The target is a bacterial phosphoribosyl-AMP cyclohydrolase.

Target sequence: MALINEIKFDSAGLVPAVAVDEKGSVLMLAYMNREAFEKTIATGKTTFYSRSRKKLWTKGEESGNVLEVLDIYLDCDGDAIVVKVKSGVPACHKGYASCFFRKYSSGGKWKIFKEKVFDPEKAYKKRGE

Starting minibinder sequence: GLDYAEYLPVMKEMFDYYVNEEVKDLAVFMIRAGKVHKKYGVEVDDEAMNMVFDYIAEELRKRQ

A model of the two together, with the target as the first chain:
């Protein structure tokens, strides 16, 4: 695979991988090593490497909510991966697309930093369109 | 979980990135988060990222 030869795995053999859906919403962030990447492209199911458990894991394999690969992108420096996956599968245990979007808000409530950093909820359109 | 004191350098670097860079896209921010977590040799997951976002929010609140 030409793509894997361009990936700059670090000294621990890792590269960060961000999974996004077809709408561009960020679903999760984890590591891949070379084996995880190779398994991901071979099976079409997004597979990561857990540093703490020192083993591969395929997202959603137990629940049946696997992140099916549509496209893989490498960032311009070659040291990070974006995996575009099929929409409609919840990445969050609560059935939402992602838990990463709910952050601190003033008044003690969680909110995403939309006005300065993040735009995933701008991509969310009114259903009546 | 992550020990707060051990994780503090990651959170500080992510805060510095947030305030010093014009980040317009969550994916771009998360790519940087992955690189920073990797740099410090710590696991990255949704709990870790929640700690980063909590830290950023609190630091911004202190500056208001």
């Amino acid at each position: 695979m030409a793509l894997i030869n361009e990936i700059k795995f670090d000294s621990a053999g890792l590269v960060p991988a961000v999974a996004v859906d077809e709408k561009g919403s960020v679903l999760m962030l984890a590591y891949m090593n070379r084996e995880a990447f190779e398994k991901t492209i071979a099976t079409g199911k997004t597979t990561f490497y857990s540093r703490s458990r020192k083993k591969l894991w395929t997202k959603g394999e137990e629940s049946g909510n696997v992140l099916e690969v549509l496209d893989i992108y490498l960032d311009c420096d070659g040291d990070a991966i974006v995996v575009k996956v099929k929409s409609g599968v919840p990445a969050c245990h609560k059935g939402y697309a992602s838990c990463f979007f709910r952050k601190y808000s003033s008044g003690g409530k969680w909110k995403i930093f939309k006005e300065k950093v993040f735009d995933p909820e701008k991509a969310y359109k009114k259903r009546g369109e | 979980g992550l020990d707060y004191a051990e994780y503090l350098p990651v959170m500080k670097e992510m805060f510095d990135y947030y305030v010093n860079e014009e980040v317009k896209d969550l994916a771009v921010f998360m790519i940087r988060a992955g690189k920073v977590h990797k740099k410090y040799g710590v696991e990255v997951d949704d709990e870790a990222m929640n700690m980063v976002f909590d830290y950023i929010a609190e630091e911004l609140r202190k500056r208001q």

All structures here are computed, and every effect on binding is a judgment from how a structure prediction model rates the interface, not a measurement.

## Round 1: Tyr18Gln + Gly41Trp

With Tyr18Gln + Gly41Trp, predicted affinity falls sharply from that of the starting design, which remains the template. Binder Tyr18, in helix 1, has no consistent target contact, while Gly41, in a loop, makes a backbone hydrogen bond to target Arg51. The variant cannot be placed on the target with confidence. A bulky tryptophan may distort that loop, but either mutation could be responsible.

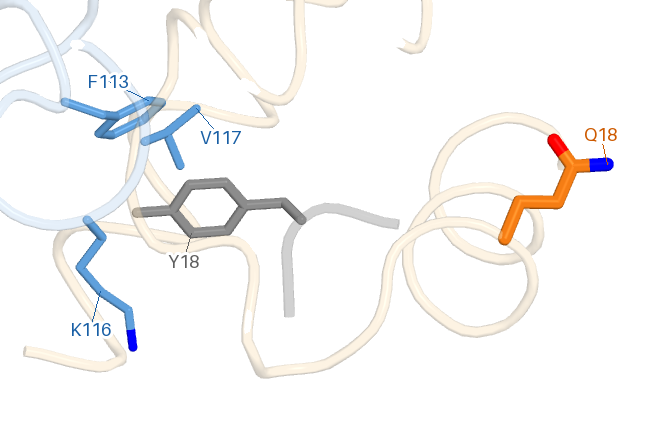
Tyr18Gln is overlaid on the template's pose near target Phe113, Lys116 and Val117, with the old side chain gray, the new one orange and target residues blue. Dashes in these pictures mark polar contacts in a single prediction; the text follows the consensus of the predictions, so the two can differ.

## Round 2: Gly41Asp

Gly41Asp increases predicted affinity and gives the new template. The aspartate keeps the backbone hydrogen bond to target Arg51 and adds a salt bridge to the same residue. Glycine has no side chain to offer the positively charged arginine, so the new charge pair is a likely source of the gain, although the binder's pose also shifts.

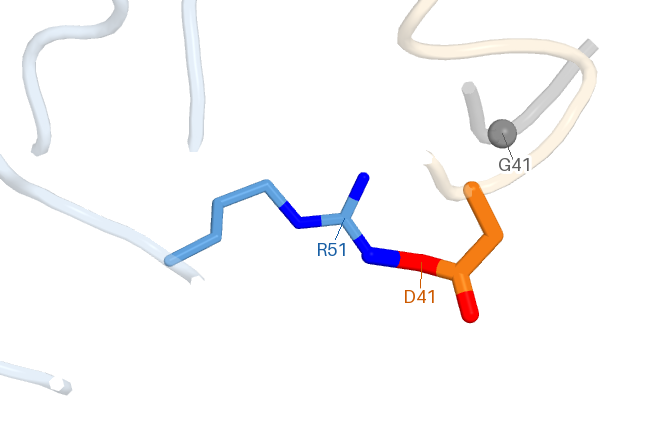
Gly41Asp is shown beside target Arg51.

## Round 3: Asn50Glu

Predicted affinity decreases with Asn50Glu, and the template stands. At this helix 3 position, both side chains rest against target Phe100, but the variant loses the contact between binder Asp46 and target Tyr96. A second negative charge about one helical turn from Asp46 may disturb how this stretch sits on the aromatic surface.

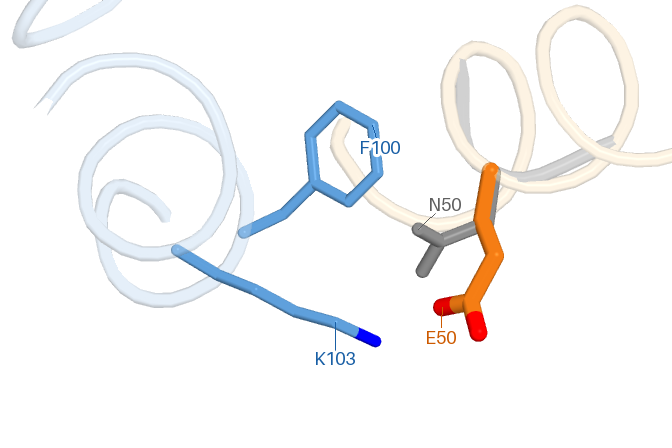
Asn50Glu appears with target Phe100 and Lys103, with the old binder overlaid on the new pose.

## Round 4: Glu21Asp

Glu21Asp brings a large fall in predicted affinity and is not kept. Binder Glu21, in helix 1, has no regular partner on the target, yet the variant has no reliable binding pose. The mutation preserves the charge and shortens the side chain by just one methylene group. The contacts do not explain this result.

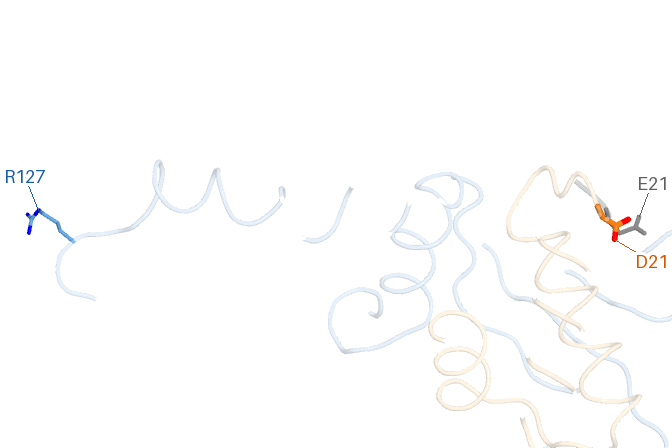
Glu21Asp is shown with target Arg127.

## Round 5: Asp41Ser + Leu60Phe

After Asp41Ser + Leu60Phe, predicted affinity decreases steeply, so the template is unchanged. The variant's position on the target is uncertain. Neutral serine cannot form the salt bridge that binder Asp41 makes with target Arg51, while binder Leu60, in helix 3, has no stable target contact to lose. The starting design manages without that salt bridge, so its loss is unlikely to be the whole explanation.

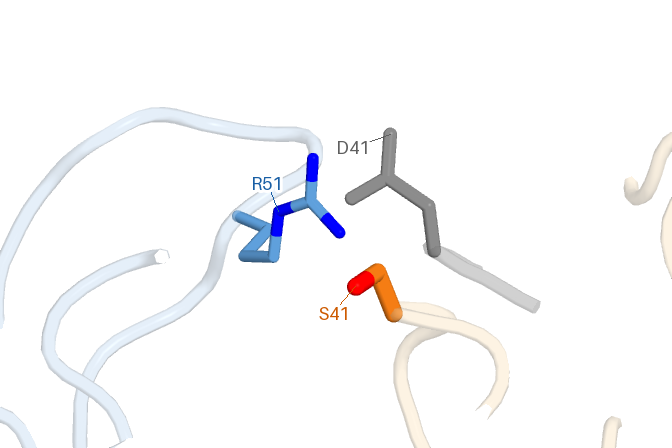
Asp41Ser is drawn next to target Arg51.

## Round 6: Tyr18Phe + Lys38Leu

Predicted affinity rises with Tyr18Phe + Lys38Leu, and both mutations enter the template. In a shifted pose, binder Phe18 packs against target Phe113, where the tyrosine had no lasting contact.

In helix 2, binder Lys38 lay against target Asp10, Leu14, Pro16 and Tyr31. Leucine keeps those neighbours and adds target Val15, although this model lacks the earlier salt bridge to Asp10 and backbone hydrogen bond to Tyr31. This largely nonpolar patch may suit a branched hydrocarbon better than a charged side chain. Both changes are plausible contributors, and the pair cannot separate them.

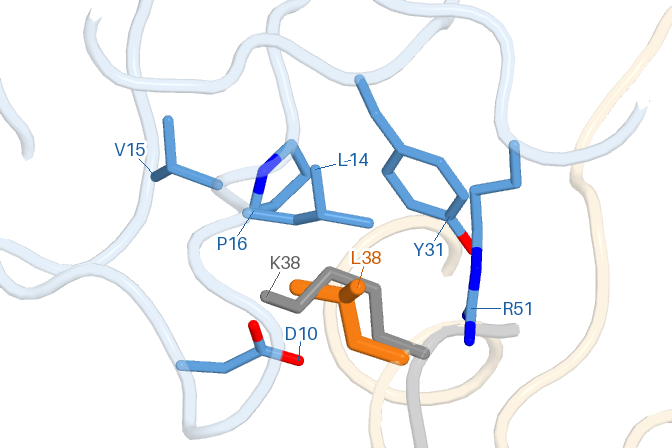
Lys38Leu is shown among target Asp10, Leu14, Val15, Pro16, Tyr31 and Arg51.

## Round 7: Asn50Leu + Ile56His

Asn50Leu + Ile56His decreases predicted affinity, and neither mutation is retained. Binder Asn50 only grazes target Tyr96 and Phe100, and leucine establishes no contact in its place. Binder position 56, also in helix 3, has no consistent target partner with either residue. The pose moves and binder Val42 gains a backbone hydrogen bond to target Arg51, so the contacts offer no clear reason for the decline.

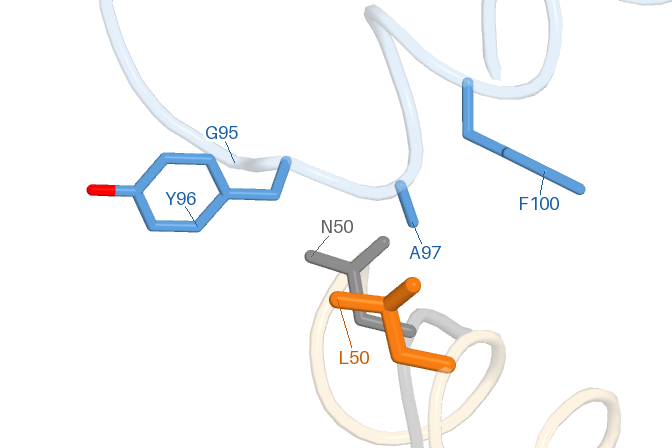
Asn50Leu appears near target Gly95, Tyr96, Ala97 and Phe100.

## Round 8: Leu26Glu + Leu38Ser

With Leu26Glu + Leu38Ser, predicted affinity falls, and the template keeps both helix 2 leucines. Binder Leu26 touches target Val26 and Phe101. Glutamate retains these, reaches target Ala97 and Ser98, and hydrogen bonds to Ser98 and the Val26 backbone. Binder Ser38 hydrogen bonds to target Asp10 and Tyr31 but no longer covers Leu14, Val15 or Pro16.

As the pose shifts, helix 2 gains other contacts, while binder Val42, Val44 and Met49 lose interactions with target Tyr31, Ala30 and Leu29, respectively. Polar groups must shed water to enter an interface, and their new hydrogen bonds may not make up for that cost and the lost packing.

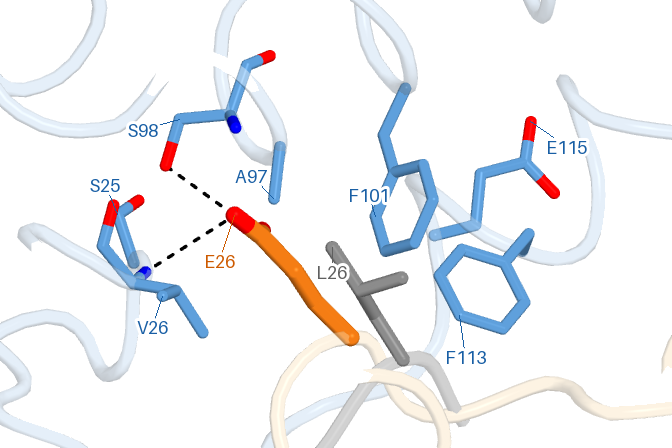
Leu26Glu is shown with nearby target residues, including Val26, Ala97, Ser98 and Phe101.

## Round 9: Phe18Asp + Ala27Tyr

Phe18Asp + Ala27Tyr produces a large decrease in predicted affinity and is set aside. In the template, binder Phe18 meets target Phe113, and binder Ala27, in helix 2, meets target Phe118. The variant yields no dependable pose. Aspartate is a poor substitute for ring packing, and tyrosine may be too large for the alanine's site, so either could contribute.

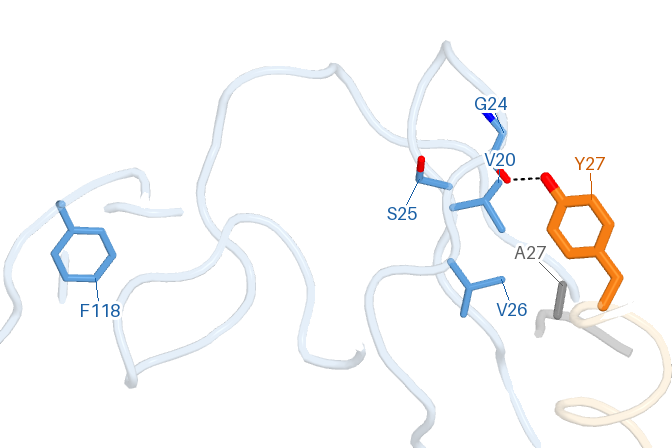
Ala27Tyr is drawn with target Val20, Gly24, Ser25, Val26 and Phe118.

## Round 10: Val44Ala + Phe53Asn

Predicted affinity falls far below the template's with Val44Ala + Phe53Asn, and the pair is dropped. From its loop, binder Val44 contacts target Leu29, Ala30 and Tyr31. Binder Phe53, in helix 3, sits among target Phe100, Tyr104 and Phe113. Both replacements remove hydrophobic bulk, which may be why the model no longer settles on a pose.

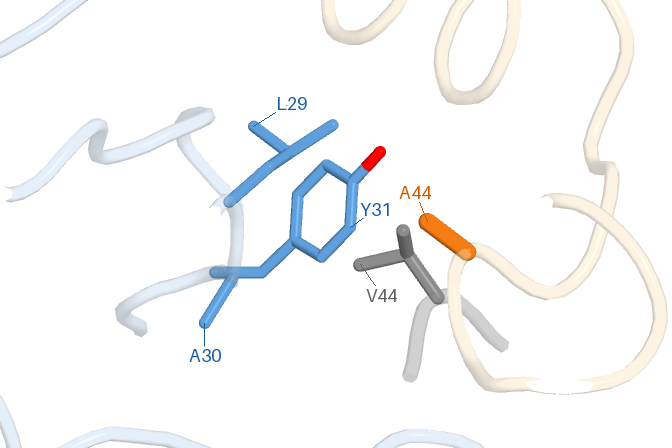
Val44Ala is shown against target Leu29, Ala30 and Tyr31.

## Round 11: Lys24Trp + Met30Phe

Lys24Trp + Met30Phe greatly decreases predicted affinity, leaving the template as it is. Binder Lys24, in a loop, just brushes target Lys116, whereas binder Met30, in helix 2, fits against target Val18, Val26 and Leu29. A rigid ring may not fit where flexible methionine does. That remains an inference, because the variant has no trustworthy pose and the tryptophan could also interfere.

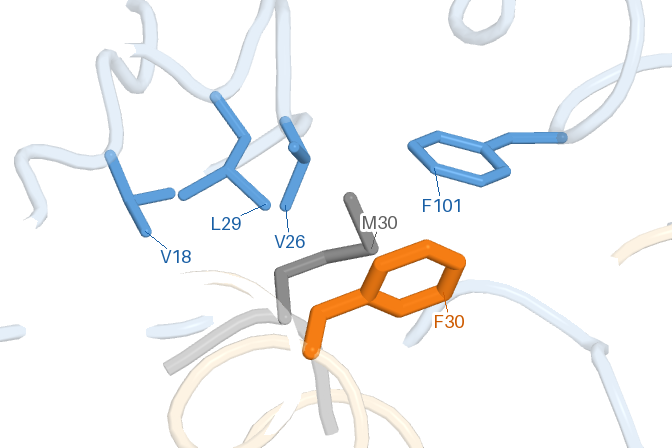
Met30Phe is overlaid on the template's pose beside target Val18, Val26, Leu29 and Phe101.

## Round 12: Leu26Phe + Ala27Ile

With Leu26Phe + Ala27Ile, predicted affinity increases, and this variant becomes the template. Binder Phe26 keeps the leucine's partners, target Val26 and Phe101. Binder Ile27 contacts target Val20 and Gly24 in place of the alanine's Phe118.

The pose also changes: binder Phe18 and Phe29 now meet target Trp110, while binder Phe18 and Phe53 leave target Phe113. Isoleucine may fill space that alanine leaves open, but its effect cannot be separated from that of the new phenylalanine.

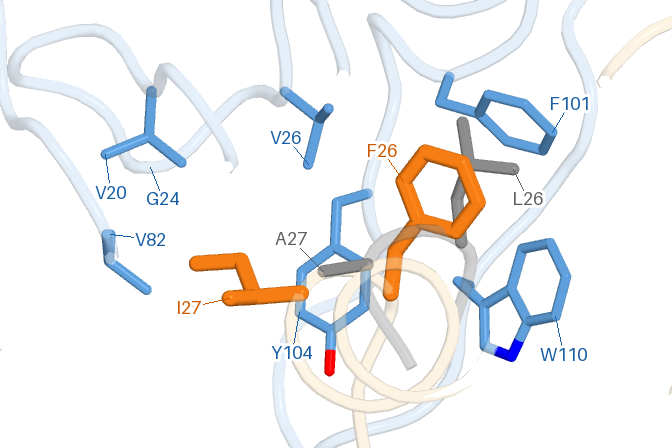
Leu26Phe + Ala27Ile is shown with target residues including Val20, Gly24, Val26, Phe101 and Trp110.

## Round 13: Phe18His + Met49Lys

Phe18His + Met49Lys causes a steep fall in predicted affinity and is not carried forward. Binder Phe18 rests on target Trp110, and binder Met49, in helix 3, on target Leu29. The variant has no convincing placement. Histidine is more polar than phenylalanine, and lysine brings a charge to a nonpolar contact, so both may undermine hydrophobic packing.

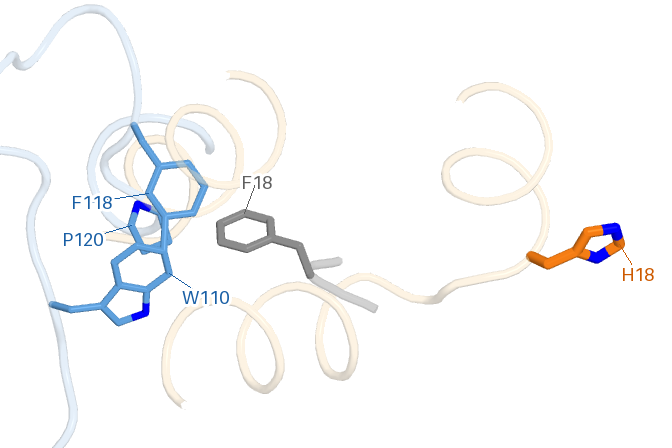
Phe18His is overlaid on the template's pose near target Trp110, Phe118 and Pro120.

## Round 14: Lys24Glu + Phe53Tyr

Predicted affinity decreases with Lys24Glu + Phe53Tyr, so the template stays. Binder Lys24 has no persistent contact here, and glutamate only skims target Phe113. Binder Tyr53 keeps the phenylalanine's contact with target Tyr96 and adds Phe100. These contacts do not account for the decrease, though the charge reversal or partial burial of the hydroxyl might.

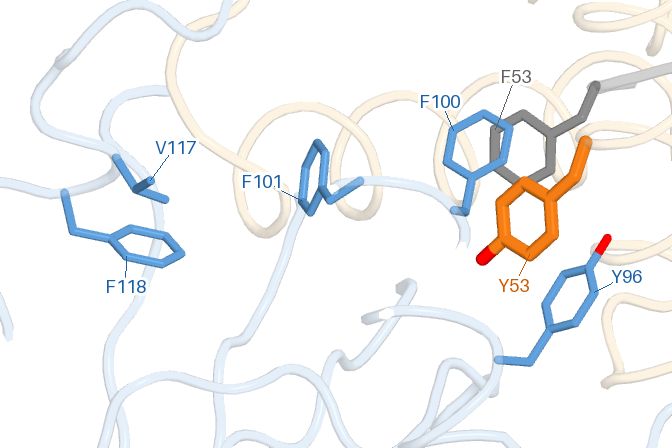
Phe53Tyr appears with target Tyr96, Phe100, Phe101, Val117 and Phe118.

## Round 15: Val23Pro + Phe26Leu

On introducing Val23Pro + Phe26Leu, predicted affinity rises, and both join the template. Binder Val23, in a loop, packed against target Trp110, whereas proline only lightly touches Phe113. The restored binder Leu26 keeps target Val26 and Phe101 and adds Ala97.

Elsewhere, binder Phe18 gains target Phe113 and binder Met49 gains target Phe100, while binder Lys35 loses a salt bridge to target Asp77. Proline restricts the backbone and may steady the loop between helices 1 and 2, though neither mutation is tested alone.

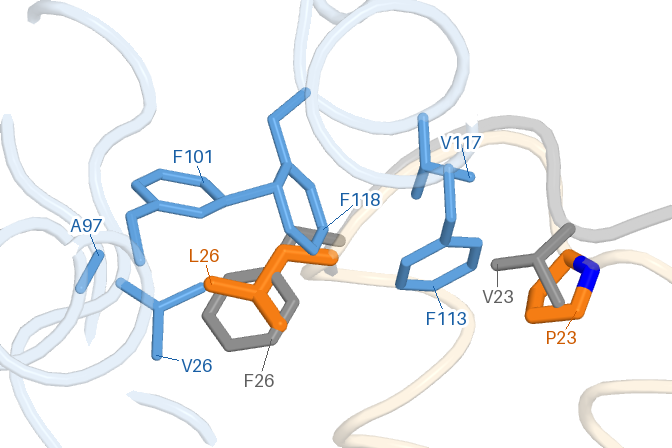
Val23Pro + Phe26Leu is shown near target Val26, Ala97, Phe101 and Phe113, with the old binder overlaid on the new pose.

## Round 16: Asn50Asp + Phe53Leu

Asn50Asp + Phe53Leu sharply decreases predicted affinity and is not adopted. Binder Phe53 sits among target Phe100, Tyr104 and Trp110, but leucine meets target Val26 instead. Binder position 50 trades faint contacts with target Phe100 and Lys103 for one with Leu27.

In the altered pose, binder Leu38 leaves target Asp10, and binder Leu38 and Val42 lose their backbone hydrogen bonds to target Tyr31, although Val42 gains one to target Arg51. Removing an aromatic anchor may unsettle distant parts of the interface, and the added charge may also contribute.

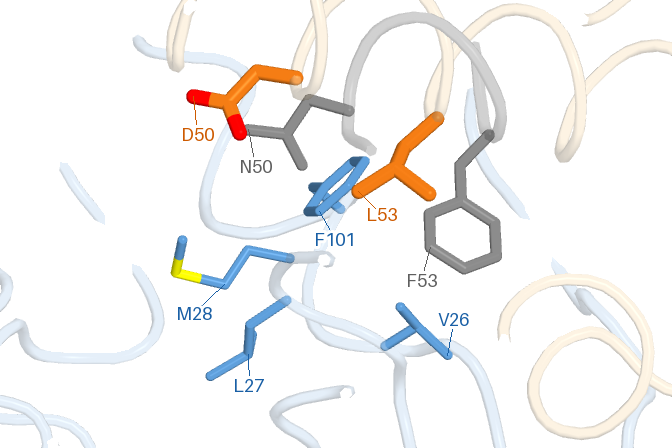
Asn50Asp + Phe53Leu is shown near target Val26, Leu27, Met28 and Phe101, with the old binder overlaid on the new pose.

## The resulting design

The best design is the round 15 template, whose predicted affinity is far above the start's and whose interface is modelled with confidence. It carries Tyr18Phe + Val23Pro + Ala27Ile + Lys38Leu + Gly41Asp.

Final sequence: GLDYAEYLPVMKEMFDYFVNEEPKDLIVFMIRAGKVHLKYDVEVDDEAMNMVFDYIAEELRKRQ

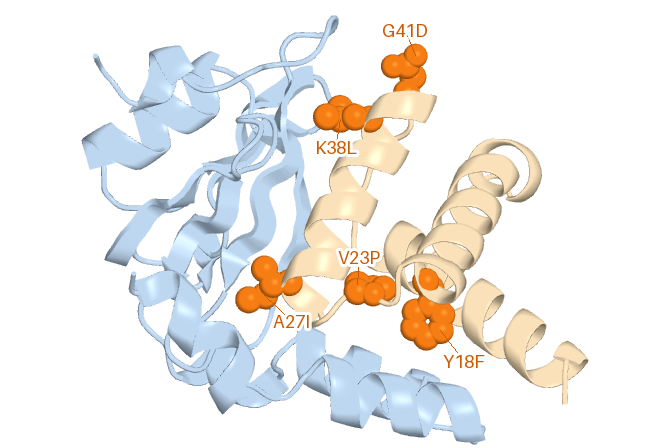
The whole complex is shown with the target pale blue, the binder pale orange and side chains that differ from the start as orange spheres.

The predictions favor a broad hydrophobic face on the binder. In helix 2, Leu26, Ile27, Met30 and Ile31 cover target Val18, Val20, Val26, Leu29, Val82 and Phe101, while binder Leu38 covers the patch around target Pro16 and Tyr31. Binder Val44 and Met49 close around target Leu29. Phenylalanines at binder positions 18 and 53 appear well suited to the target's aromatic Phe100, Tyr104, Trp110 and Phe113.

Around that face, the models favor complementary charges: binder Asp41 with target Arg51, binder Lys35 with target Asp75 and Asp79, and binder Asp54 with target Lys103. Only Asp41 has its benefit isolated, and in the final pose it also lies near the like charge of target Asp10. Binder Val42 and Glu43 add hydrogen bonds to target Tyr31 and the Ser50 to Ser52 stretch.

The predictions disfavor glutamate at binder position 50 and, for unexplained reasons, aspartate at 21. Less directly, the paired mutations argue for keeping the binder's hydrophobic anchors nonpolar, preserving side-chain size at 44 and 53, and avoiding large rings at 27, 30 and 41.